A tyrosine on a helix of large ribosomal subunit protein uL22, from the Microgenomates group, lies in the middle of the site studied here. Around it are greasy patches, polar and charged side chains, and a stretch of strand. The binder is a nanobody, numbered sequentially along its chain rather than by an antibody scheme. All structures are computed, and every verdict on binding comes from a prediction of the interface, with nothing measured.

The target sequence: MQVKAEAKYLPISPRKVRLVADLIRGKSMGESLVLLENIPKKGAYFLKKLIYSASANAVNNLNLKEENLVVNQLLVDEGPRVKRMDKSHGARFNRGIIRKRTSHVKVILEERKNK

The starting nanobody: QVQLQESGGGLVQAGGSLRLSCAASGTIDDGISEGWYRQAPGKEREFVAAIDFFDNTNYADSVKGRFTISRDNAKNTVYLQMNSLKPEDTAVYYCAVTLGFSRRFRLKIYWGQGTQVTVSS

Predicted structure:
Amino acid sequence: MQVKAEAKYLPISPRKVRLVADLIRGKSMGESLVLLENIPKKGAYFLKKLIYSASANAVNNLNLKEENLVVNQLLVDEGPRVKRMDKSHGARFNRGIIRKRTSHVKVILEERKNK
Amino acid sequence: QVQLQESGGGLVQAGGSLRLSCAASGTIDDGISEGWYRQAPGKEREFVAAIDFFDNTNYADSVKGRFTISRDNAKNTVYLQMNSLKPEDTAVYYCAVTLGFSRRFRLKIYWGQGTQVTVSS
């Protein structure tokens, strides 16, 4: 049984998200949350929220046991770049624009059964 | 500390529509999802619909295609639009907020007081 959740347009680059995702891919939900709690990065914050979202659906809606859930897949895709005004350039007419990367992340939790 | 207030319930004929609202007050620091559950007389409380932090929605099979959950973050309110109502949908509908506590790695649900929905033939 697989349960999924998706986070789109996260304000963090795919590279930074993948560094965190690689630490938890394939681990139990409990192990993953412990690891993420000890990482003070945006990527860990968002991945923690995402895993909780998928687990809430699994536990509360599908009546699965949280101890049986494994982070089966974490798929990190590049999202659109968003424009932001660069205050450091200051010129009234010639304002700088910074294009910040965004990410789309999908988590797939899988129920590990007694076999 | 979260306080939830449901509204919009009532009596409606089969095939009709209702929109439930759930206004939340207080602080929601660890909010993971918000949703609706229902309990008919003599039955266990069952899941209806939820919307999470990232706007993912989930529905019970019995209401898919008929019910739509949405959220207005400016008003701190969650809505359940119920269309094509059937007598089987008669129940007390509860708003709920699910929290994830990092220290305990557990989900906790806070419940509203409920609003009655009655669908007559």

In the starting model, CDR1 rests against the target's K49, S53 and that tyrosine, Y52. CDR2 runs from the helix to the strand at target E6 and A7, while CDR3 reaches from target L33, V34 and E37 across to V59. Each round makes one mutation in the running best.

What happens when F105P puts a proline into CDR3? Predicted affinity rises, and the mutant becomes the running best. The phenylalanine lay against target L33 and V34, whereas the proline makes no lasting contact. Elsewhere, binder Y37 gains a hydrogen bond to target N61 and binder I109 meets target N60, though binder L107 leaves target Y52. Since proline restricts the backbone, the benefit may come from how the loop sits.

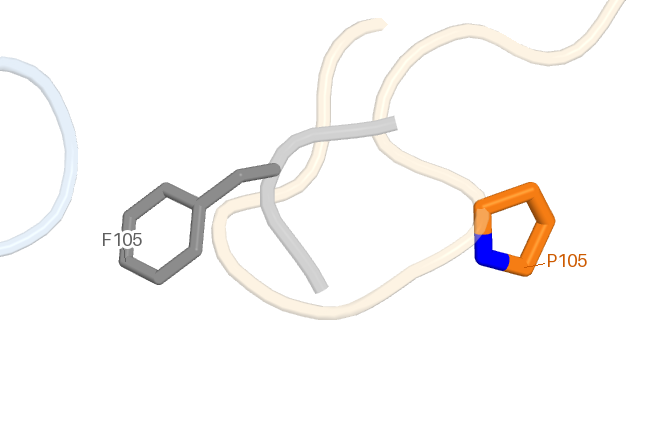
F105P, with the old binder laid onto the new pose, in the close-up colours of gray for the old side chain, orange for the new and blue for target residues, none of which is near enough to draw here. In every panel, a dashed line is a polar contact in that particular model; a bond that most other predictions lack is treated as absent in the text.

How does D52L, in CDR2, compare? Predicted affinity falls sharply, and the mutation is dropped. The aspartate sat against target S53 and hydrogen-bonded to it. With leucine, the nanobody has no reliably modelled placement. Leucine is similar in size but cannot accept a hydrogen bond, which suggests that this polar pairing anchors the loop.

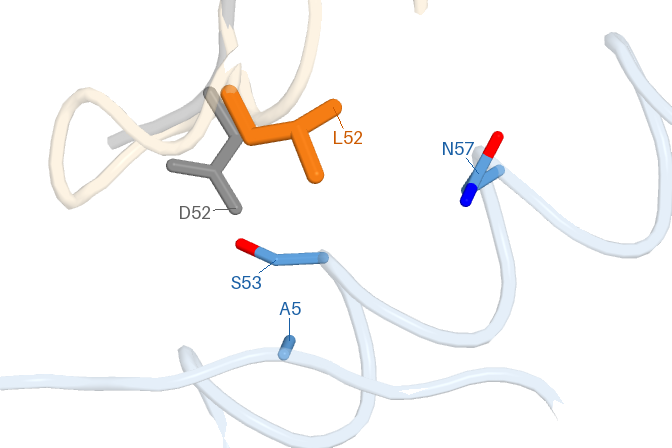
D52L with target A5, S53 and N57.

What does N56L do further along that loop? It brings a large fall in predicted affinity and is discarded. The asparagine hydrogen-bonded to the backbone of target E6, a residue the leucine only grazes. The nanobody shifts: binder Y37 trades target N61 for N60, and P105 meets target L33, but binder T98 loses its hydrogen bond to target N60 and R106 its salt bridge with target E66. A greasy side chain probably suits this exposed backbone poorly.

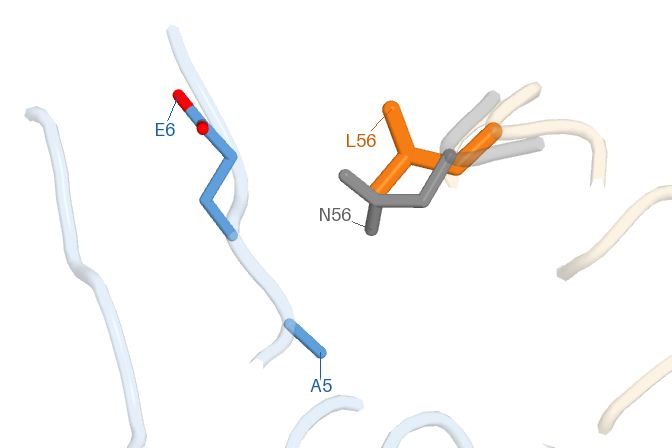
N56L with target A5 and E6.

What comes of F54M, also in CDR2? Predicted affinity falls, so the phenylalanine stays. Its ring lay between strand and helix, touching target A7, L10, K49 and L50, and methionine keeps only the first two. Binder F53 picks up target L50 and S53, but binder G31 loses its backbone hydrogen bond to target K49. A slim, flexible chain seems to fill this hollow less well than a broad ring.

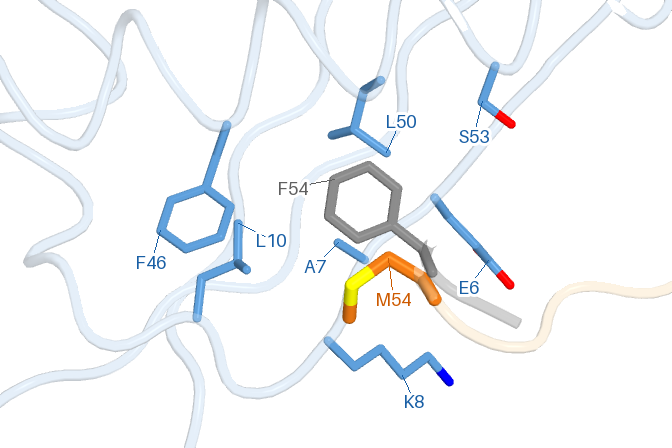
F54M with target residues including A7, L10, F46 and L50.

Where does D30G, in CDR1, leave the design? Predicted affinity is about the same, and the running best stands. Aspartate and glycine both merely brush target K49. Opposite charges can attract, but this pair apparently contributes little.

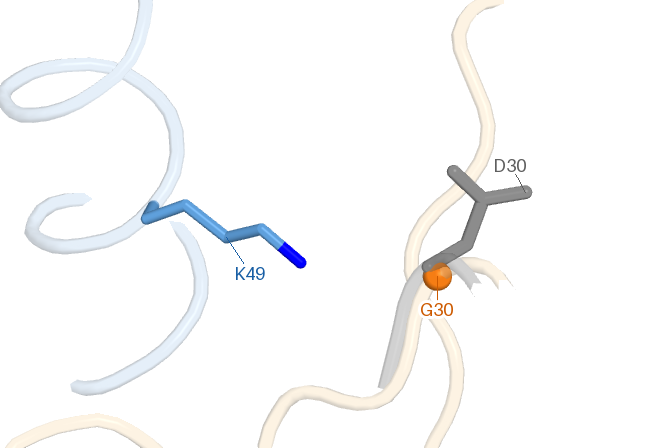
D30G with target K49.

How does R104Y fare in CDR3? Predicted affinity hardly moves, and arginine is retained. It had only glancing contact with target E66, while the tyrosine rests against that residue. The added contact may simply offset the loss of a positive charge near the glutamate.

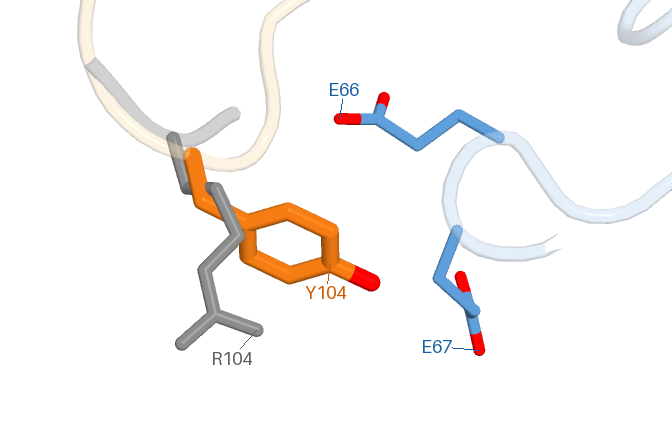
R104Y with target E66 and E67.

What is the effect of F54S? Predicted affinity falls steeply, and the serine is rejected. It hydrogen-bonds to the backbone of target E6 and still touches A7, but gives up the ring's contacts with L10, K49 and L50. Binder F53 reaches target L50 without making up the loss. The order of phenylalanine, methionine, then serine suggests that position 54 depends on hydrophobic bulk.

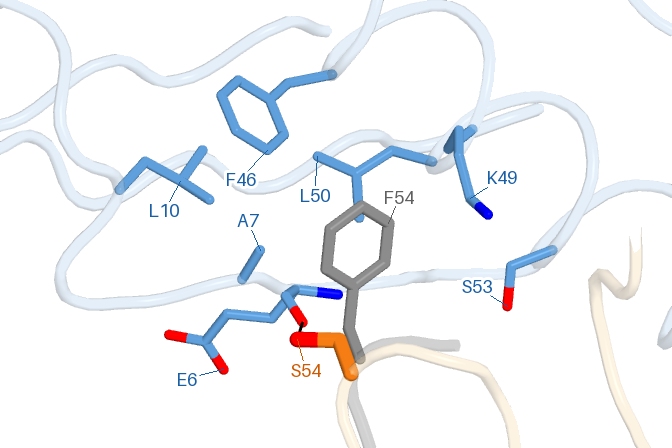
F54S with target residues including E6, A7, L10, K49 and L50.

What follows from S102L in CDR3? Predicted affinity rises, and the leucine joins P105 in the running best. The serine touched and hydrogen-bonded to target E37, with a backbone bond to target Y52. Leucine exchanges these for packing against target L33 and V34, the patch F105 once covered. Binder R104 also gains a salt bridge with target E66, R106 gains a backbone hydrogen bond to it, and L107 returns to target Y52. Covering the greasy patch is probably worth more than the serine's bonds, and the loop's other gains may help.

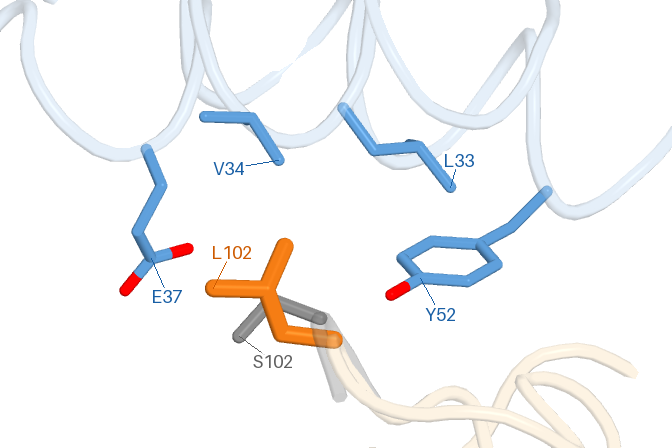
S102L with target L33, V34, E37 and Y52.

How does the design respond to I109N, near the end of CDR3? There is a rise in predicted affinity, so the asparagine is carried forward too. Isoleucine only leaned on target N60, whereas asparagine hydrogen-bonds to it, and binder Y37 now packs there as well. An amide can both donate and accept hydrogen bonds, which likely makes it the better partner for another amide.

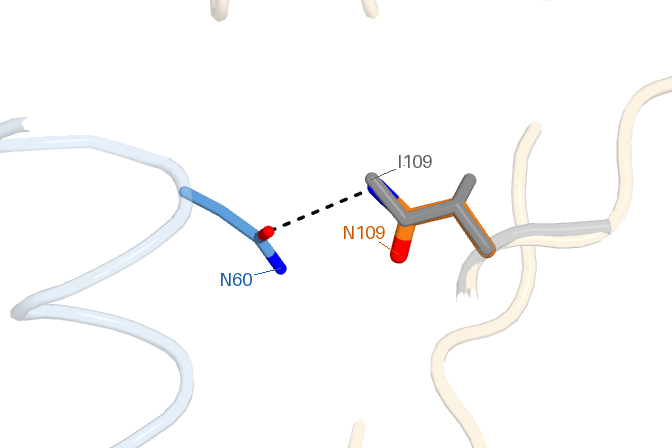
I109N with target N60.

What about L102M? Predicted affinity holds level, and leucine remains. In the current model it touches target L33, V34 and E37, and methionine touches the same three. This patch seems to ask for a medium-sized hydrophobic side chain without demanding one shape.

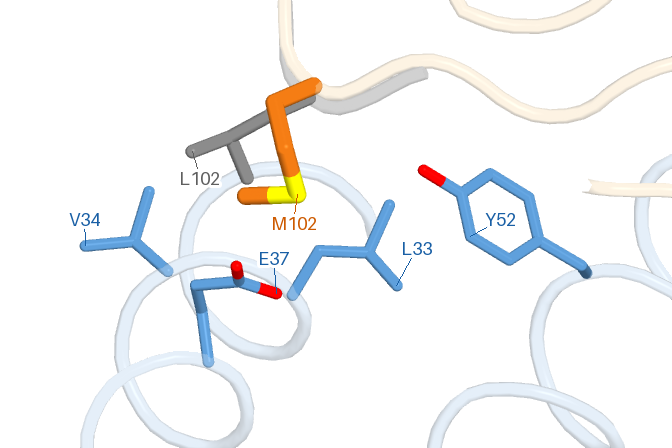
L102M with target L33, V34, E37 and Y52.

How does N56S turn out? Predicted affinity falls, and the mutation is set aside. Serine keeps the hydrogen bond to the backbone of target E6, so that bond alone cannot explain asparagine's advantage. Binder F53 gains target Y45 while F54 loses target F46, hinting that the shorter side chain lets the loop settle less snugly.

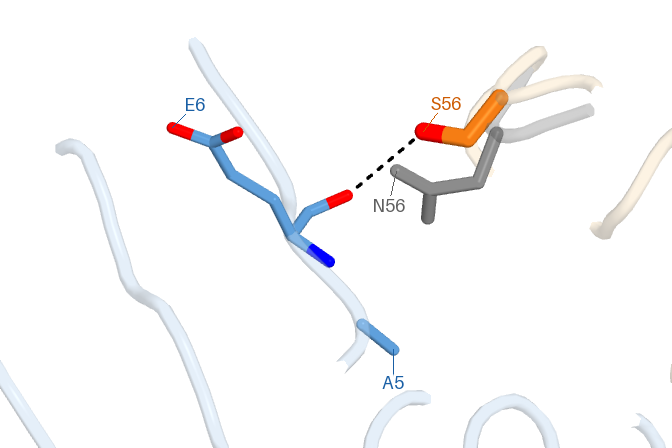
N56S with target A5 and E6.

What does R106Y change in CDR3? Predicted affinity stays much as it was, and so does the running best. Both residues pack against target M29 and E66 and bond to E66 through the backbone. Tyrosine forfeits the salt bridge but adds target G30 and L33, and binder L107 gains a backbone bond to E66. Meanwhile binder I32 leaves target S53 and L102 leaves target V34. The gains and losses appear to cancel.

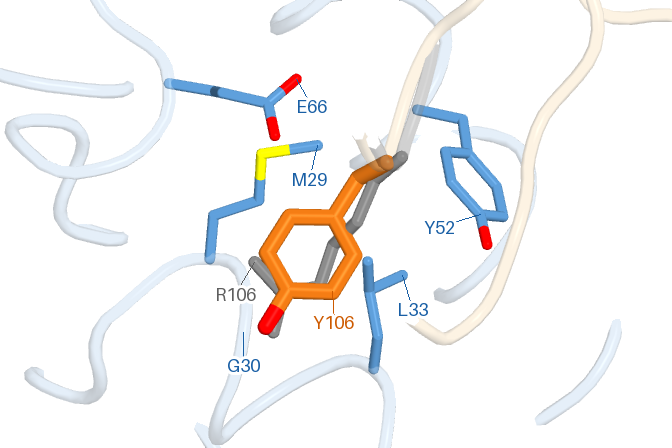
R106Y with target M29, G30, L33, Y52 and E66.

What happens with N56Q? No real change in predicted affinity follows, and asparagine is kept. Glutamine rests against target E6 without the hydrogen bond to its backbone, and binder F53 gains target Y45. Considering leucine and serine as well, position 56 seems to need a polar side chain of sufficient length more than that particular bond.

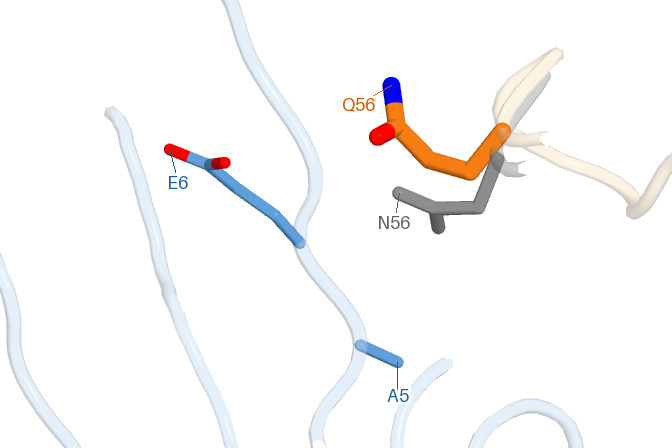
N56Q with target A5 and E6.

How does Y59F, at the end of CDR2, perform? It leaves predicted affinity about even and is not adopted. The tyrosine scarcely reached target N61, and the phenylalanine hydrogen-bonds to it through the backbone. That bond brings no evident benefit, and the hydroxyl looks dispensable.

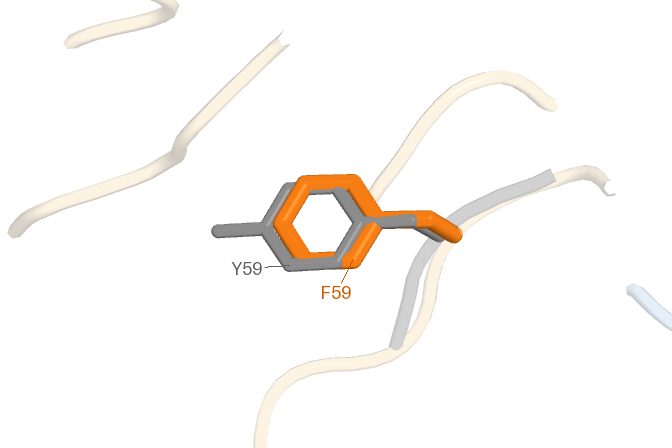
Y59F, with no target residue near enough to draw.

What does G31L do in CDR1? Predicted affinity is essentially unchanged, so glycine stays. Both residues hydrogen-bond to target K49 through the backbone, and the added side chain finds no new partner, which probably explains the tie.

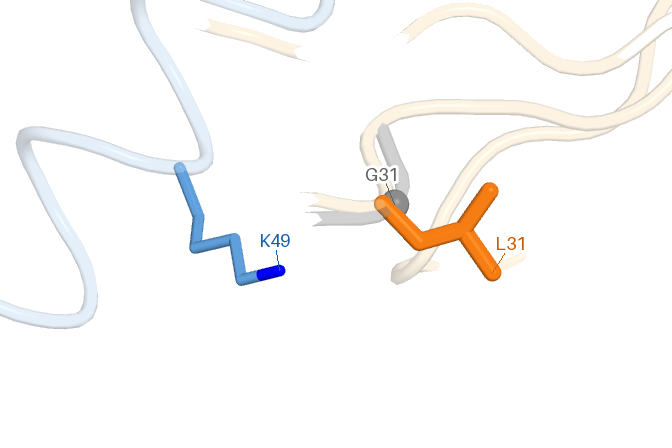
G31L with target K49.

What results from F101Y in CDR3? Predicted affinity neither rises nor falls appreciably, and phenylalanine is retained. The backbone hydrogen bond to target Y52 survives, and the new hydroxyl adds no contact. Binder L102 slips off target V34 at no apparent cost.

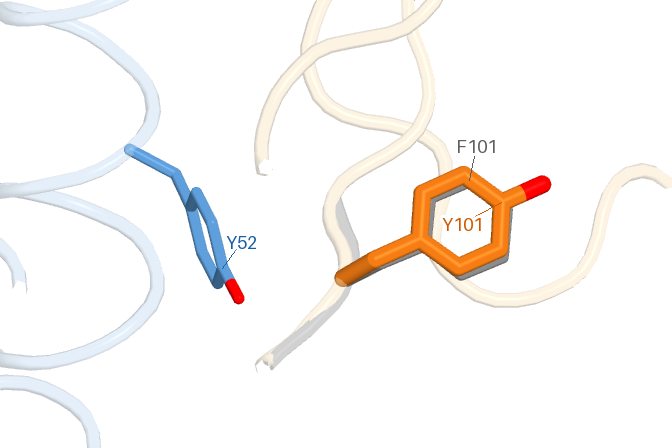
F101Y with target Y52.

The best design overall is F105P+S102L+I109N. It has a confidently modelled interface, and its predicted affinity is far above that of the start.

Its sequence: QVQLQESGGGLVQAGGSLRLSCAASGTIDDGISEGWYRQAPGKEREFVAAIDFFDNTNYADSVKGRFTISRDNAKNTVYLQMNSLKPEDTAVYYCAVTLGFLRRPRLKNYWGQGTQVTVSS

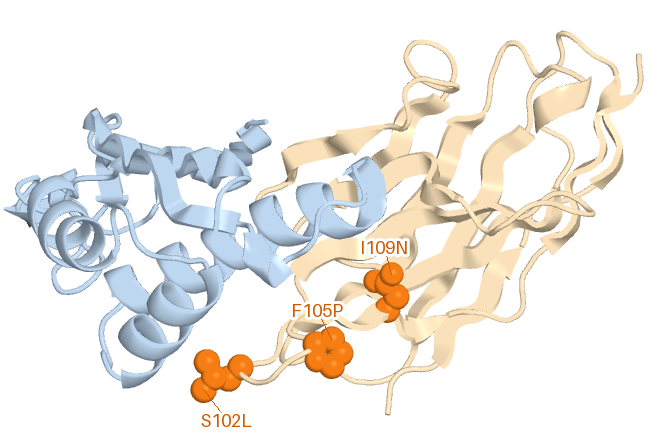
The whole final complex, with the target in pale blue, the binder in pale orange and the side chains that differ from the start as orange spheres.

For this target, the predictions favor a CDR2 with aspartate at 52 against target S53, a broad hydrophobic ring at 54 between target A7 and L50, and asparagine or glutamine at 56 beside target E6. In CDR3 they favor leucine or methionine at 102 over target L33 and V34, proline at 105, and asparagine at 109 facing target N60, which binder Y37 and T98 also engage. Binder I32 and L107 supply further hydrophobic contact along the helix, though neither was varied. Arginine and tyrosine do equally well at 104 and 106 near target E66, and binder positions 30, 31, 59 and 101 tolerate the substitutions tried. The changes to avoid, by these predictions, are leucine at the polar binder positions 52 and 56, a side chain as short as serine at 56, and trading the ring at 54 for something slimmer or smaller.